Researcher: The target is a small secreted protein from Fusarium: MQISLFTVAIMAVSGAHAATHKAAACVSNRMSSPVGGTPFSPSYNWQTTYEVLPDATKCACDFYKQRDKGSEWWNTCPDCTFDGTICTSAEGHIGGDEFTYYCEELCGAQGAEAD

The starting minibinder is: QLPEREPKRYRLTIQQVDTPDGGERIYFIRLTDDATGNAVDLSLTMARRAKDDEVRRAIFRLFIRAARLLAAQ

Predicted starting complex, target first:
């Protein structure tokens, strides 16, 4: 029974690959609310606000630059560079979960955003 | 780990508005430097059916552009 080729193609599409990023930043205080509605006539317009934290982002970027956890692309980031606002990796080494861990657990932020 | 001095922060505000015909969403962003009060406003329009991660990535790229404009002020 050689349905494997079909199964492999399907599962490759399922997003089993971790998304990697070329840019990320640490954030905090994310809040969302409807705009212009009432309890009896809710609005479909929304506002979201959060803070982007350059110092936390530099902290997380520095930790990621020193990371060496294995051979996967997101387990090192030799080209991680802080540009004054965001952490960049031209080769796309930044894993979203990994950067979020540094932001939240080591650098005092409440999450991360990435491209 | 001790928090560093109060870090410099930017405030990003994102307002989303659906068009009346239901086909599109307009995202208005404002990036504000809390220390100076300077701000940049940008917008983008996406199909209403765009996936959440596509929207987040597009907004993050718009934020990068806003940050560069804000630094130039």

Modeller: All structures and binding outcomes here are computed predictions, not measurements.

Researcher: Is the binder better or worse after F60I?

Modeller: It is predicted to bind far worse. In the binder's helix, F60 rests against target A23, A24, A25, E113, A114 and D115. With isoleucine, the binder cannot be placed reliably, suggesting that this broad patch needs the large, flat ring.

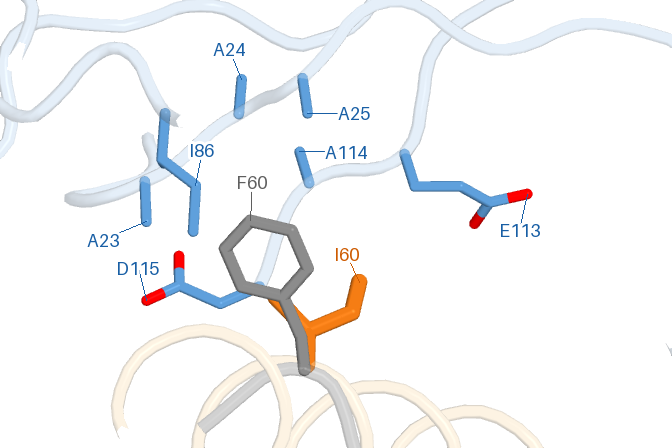
F60I near target A23 to A25, I86 and E113 to D115, with the old side chain gray, the new one orange and target residues blue. Here and below, any dashes link polar atoms that lie close in one sampled model; a bond that most other predictions lack is treated as absent in the text.

Researcher: What happens to binding with R11T?

Modeller: It likely goes up, and this candidate becomes the parent sequence. R11, on the binder's first strand, touches target T49 and forms a salt bridge with target E51. Threonine only grazes that stretch, so the contacts don't explain the gain.

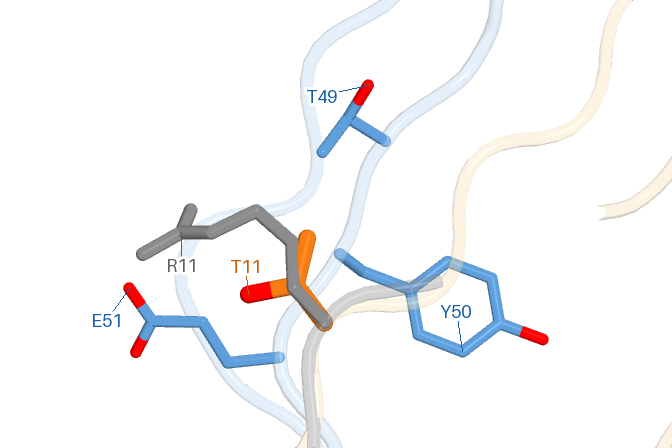
R11T beside target T49, Y50 and E51.

Researcher: Does Q16E help or hurt?

Modeller: Neither, in the prediction, so Q16 stays. Either residue at this strand position lies against target W46 and hydrogen-bonds to it through the backbone, which probably explains the tolerance. Binder V17 loses contact with target N45 at no evident cost.

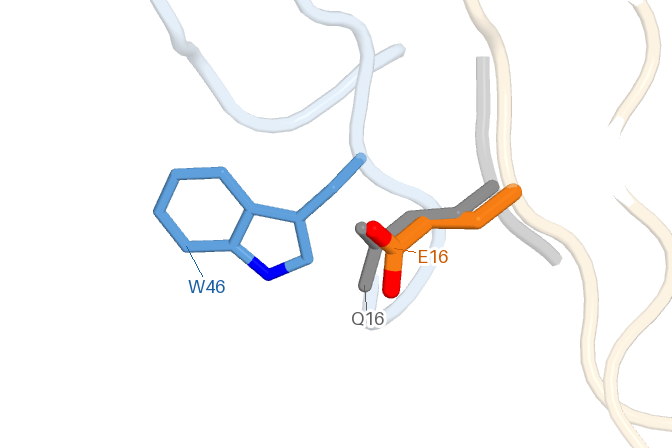
Q16E beside target W46.

Researcher: Is R9N any cause for concern?

Modeller: No, it is expected to enhance binding greatly, and it joins R11T in the parent sequence. In the loop before the strand, R9 contacts target E51 and L53, while asparagine keeps only L53. Elsewhere, binder R61 reaches target D115, binder K8 leaves target P54, and binder D34 nears the similarly charged target E51. The gain may reflect a wider resettling of the interface.

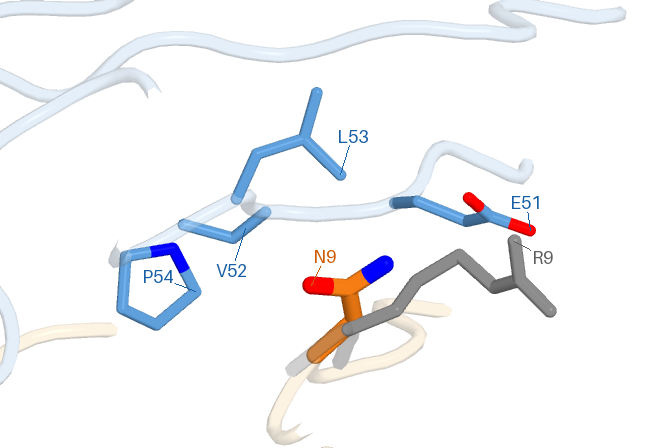
R9N with target E51, V52, L53 and P54.

Researcher: Briefly, Y10F and binding?

Modeller: No appreciable predicted effect, so Y10 remains. Both strand residues form a backbone hydrogen bond with target V52 and sit against target P54 and T85. The hydroxyl appears dispensable.

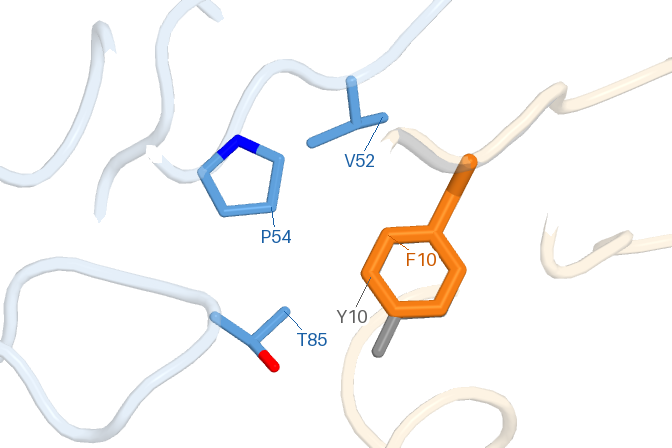
Y10F with target V52, P54 and T85.

Researcher: Is the Y10V candidate stronger or weaker than the parent sequence?

Modeller: Much weaker, as modelled. Valine keeps the backbone bond and touches target V52, but no longer reaches target P54 or T85. Binder N9 also loses target L53. Since phenylalanine is tolerated, the ring's reach seems to be what matters.

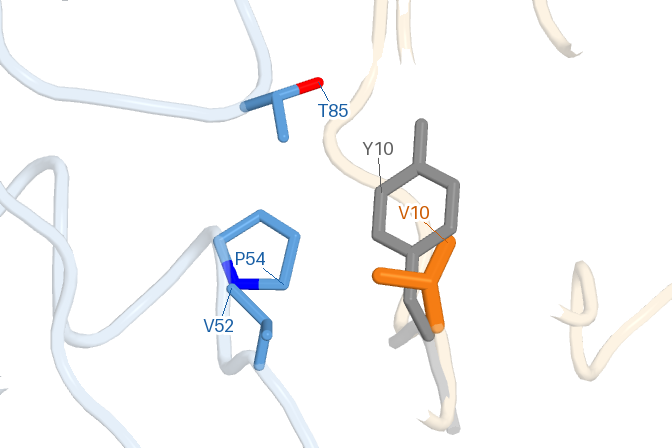
Y10V with target V52, P54 and T85.

Researcher: Is the binder better or worse after R56M?

Modeller: Its computed binding is far worse. From the helix, R56 forms a salt bridge with target E113, despite lying near the positive target R30. Methionine is long but uncharged and only brushes E113, so the lost attraction probably outweighs any relief from repulsion.

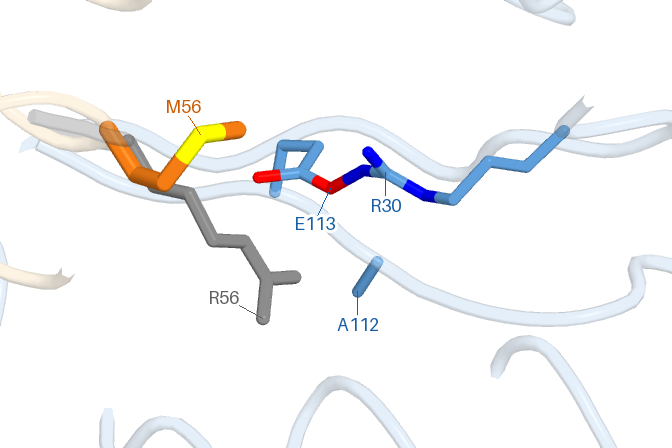
R56M near target R30, A112 and E113.

Researcher: What happens with R56A?

Modeller: Predicted binding drops sharply. Alanine loses the salt bridge and hardly reaches target E113 and A114. Long and short neutral replacements both fare badly, which points to arginine's charge.

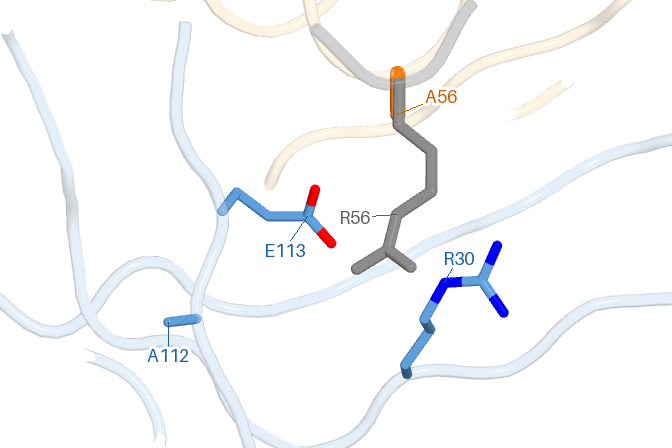
R56A near target R30, A112 and E113.

Researcher: Does Q15D help or hurt?

Modeller: Neither is predicted, and it is not kept. On the strand, Q15 lies against target Q47 and hydrogen-bonds to it. The shorter aspartate retains just the bond, while binder T13 gains contact with target T49.

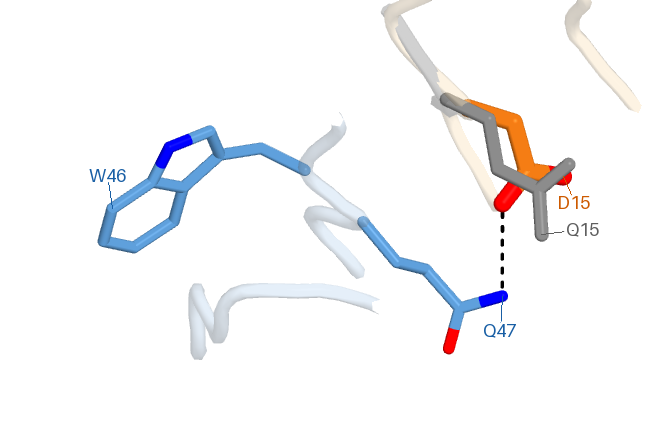
Q15D beside target W46 and Q47.

Researcher: Is N9Y any cause for concern?

Modeller: Yes, binding is predicted to worsen, so N9 stays. The loop residue trades its contact with target L53 for one with target E51, and binder D34 is no longer close to E51's negative charge. That should ease repulsion, so losing L53 or accommodating a bulky ring may be the greater cost.

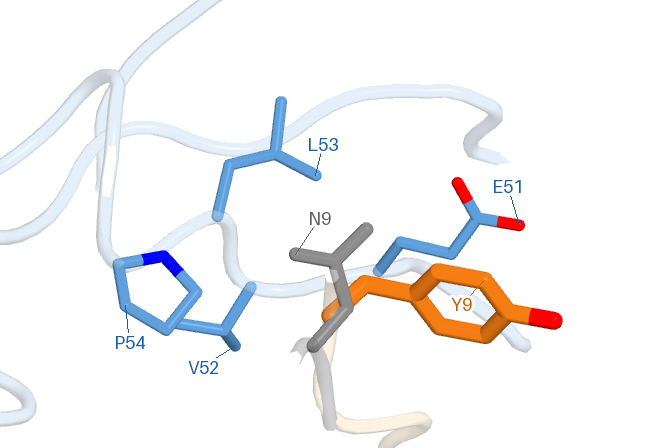
N9Y with target E51, V52, L53 and P54.

Researcher: Briefly, I59M and binding?

Modeller: It severely impairs predicted binding. I59, in the helix, only skims target Y50, and methionine makes no lasting target contact. Yet binder I14 loses its packing with target Y50, binder R56 its salt bridge with target E113, and binder R61 its contact with target D115. The branched isoleucine may hold those binder residues in position.

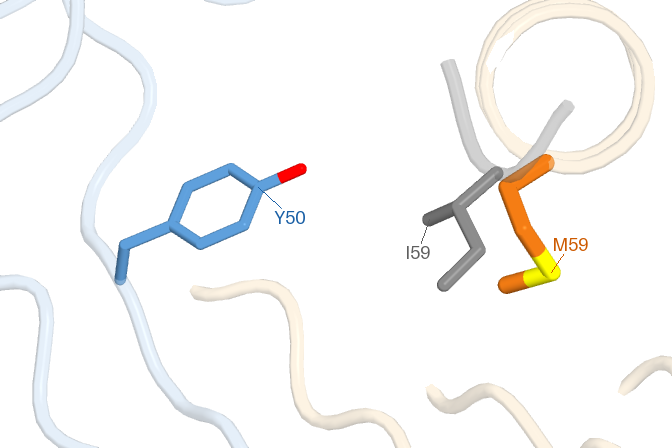
I59M near target Y50.

Researcher: Does Q16E make the current parent sequence stronger or weaker?

Modeller: Neither: they are modelled as about on par, and Q16 is retained. Glutamate preserves the contacts with target W46 and adds backbone hydrogen bonding to target N45, without evident benefit.

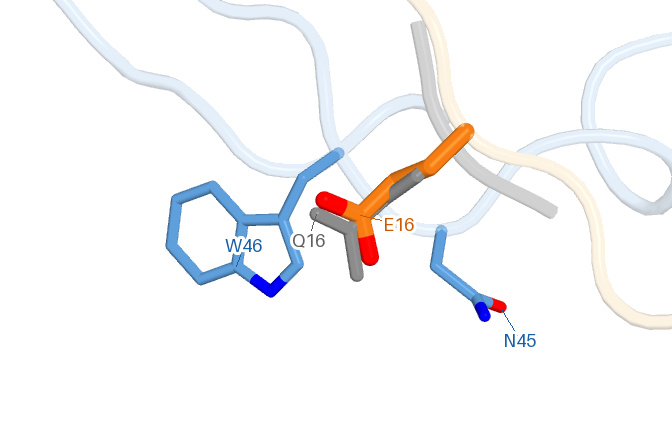
Q16E beside target N45 and W46.

Researcher: Is the binder better or worse after L12K?

Modeller: It is expected to bind far worse. Lysine keeps this strand position's backbone bond and packing with target Y50. It adds a hydrogen bond to Y50, contact with target V52 and a salt bridge with target E113, while binder T13 bonds to target T49. However, binder R56 loses its own bridge to E113, and binder Q15 lets go of target Q47. Lysine may compete with R56 while bringing charge into a site better suited to a hydrophobic residue.

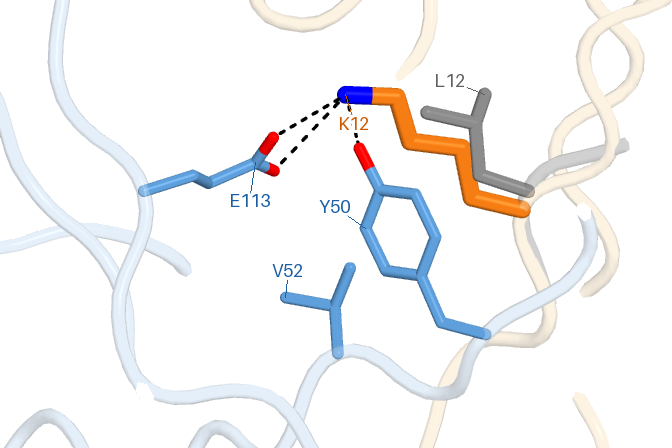
L12K with target Y50, V52 and E113.

Researcher: What happens to binding with Q15L?

Modeller: It likely stays put, and the parent sequence stands. Leucine gives up glutamine's hydrogen bond and packing with target Q47, only grazing target V35, N45 and W46. Those Q47 contacts therefore seem optional.

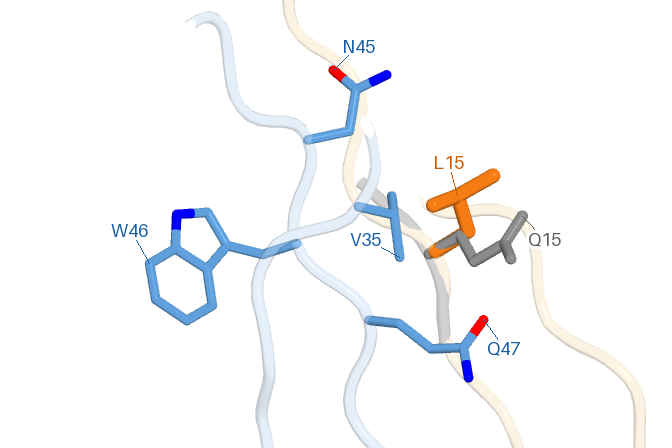
Q15L near target V35, N45, W46 and Q47.

Researcher: Does T13S help or hurt?

Modeller: Neither, by prediction, so T13 stays. On the strand, serine replaces threonine's packing against target Q47 with a hydrogen bond, while binder Q15 loses its hold on Q47. This polar spot seems to accept several arrangements.

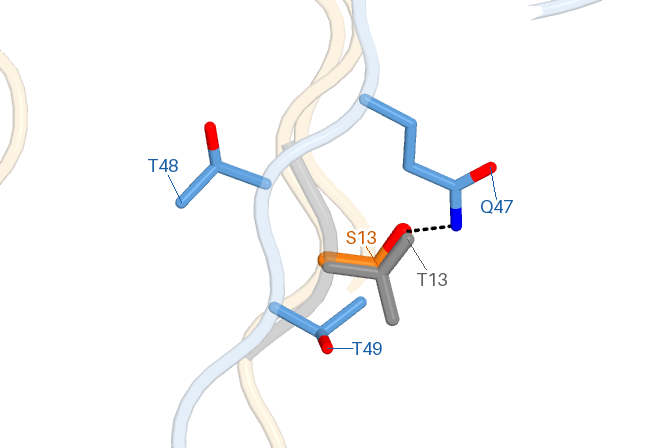
T13S beside target Q47, T48 and T49.

Researcher: Is V17T any cause for concern?

Modeller: No, it seems to leave predicted binding alone, and it is not adopted. V17, on the strand, rests against target N45. The similarly shaped threonine hydrogen-bonds to it instead, apparently an even trade.

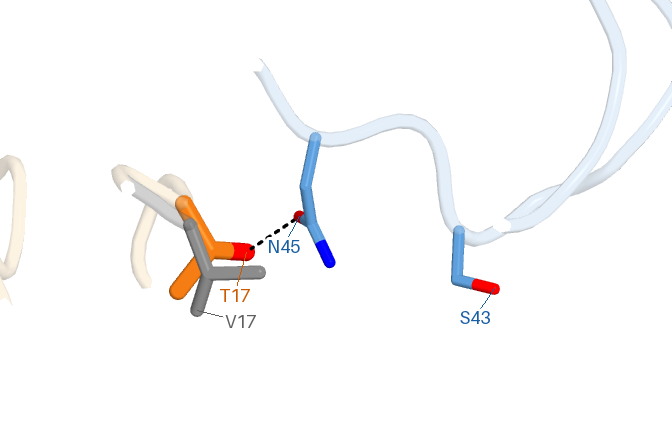
V17T near target S43 and N45.

Researcher: Briefly, L12I and binding?

Modeller: No real computed effect, so L12 remains. Isoleucine preserves the backbone bond and packing with target Y50 and also touches target V52. Set beside lysine, this suggests that hydrophobic character matters more here than exact shape.

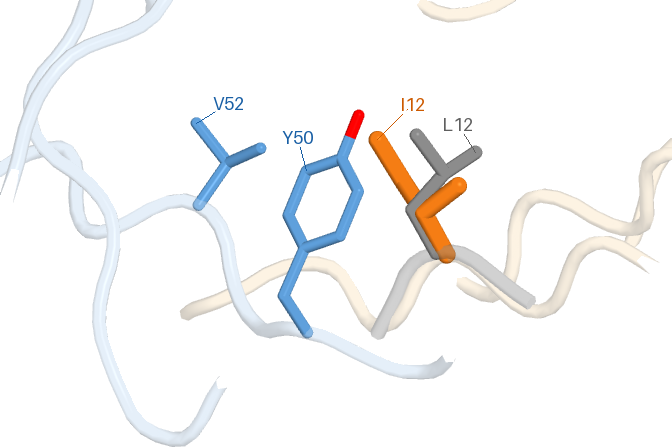
L12I with target Y50 and V52.

Researcher: Which candidate is best overall?

Modeller: R9N+R11T, which has a confidently modelled interface and is predicted to bind far better than the start: QLPEREPKNYTLTIQQVDTPDGGERIYFIRLTDDATGNAVDLSLTMARRAKDDEVRRAIFRLFIRAARLLAAQ

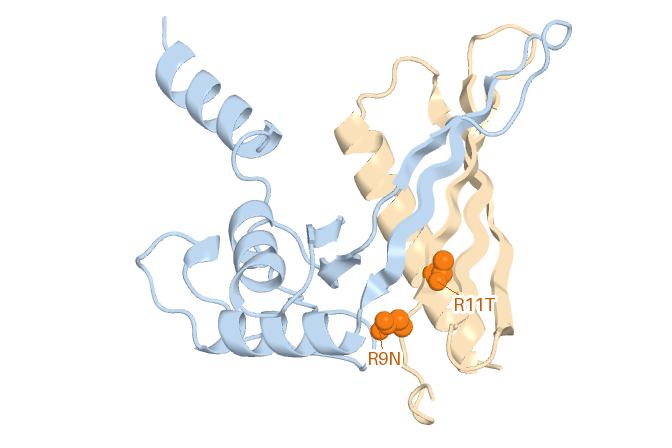
The whole R9N+R11T complex, with the target pale blue, the binder pale orange and the substituted side chains as orange spheres.

Researcher: What does this target want from a binder?

Modeller: The predictions favor a strand whose positions 10, 12, 14 and 16 pair through the backbone with target V52, Y50, T48 and W46. Position 10 suits an aromatic ring reaching target P54 and T85, and position 12 suits leucine or isoleucine against target Y50. In the binder, asparagine is preferred to arginine or tyrosine at 9, and threonine to arginine at 11. Positions 13, 15, 16 and 17 tolerate the substitutions tried.

On the binder's helix, they favor phenylalanine at 60 over the target's alanine-rich patch, arginine at 56 pairing with target E113, and isoleucine at 59, probably as support. Binder F63 and I64 cover target I86, though their importance is untested.

The predictions argue against replacing the rings at binder positions 10 or 60 with smaller branched side chains, neutralizing 56, or placing methionine at 59 or lysine at 12. Added contacts are no guarantee of improvement, especially when they displace existing ones.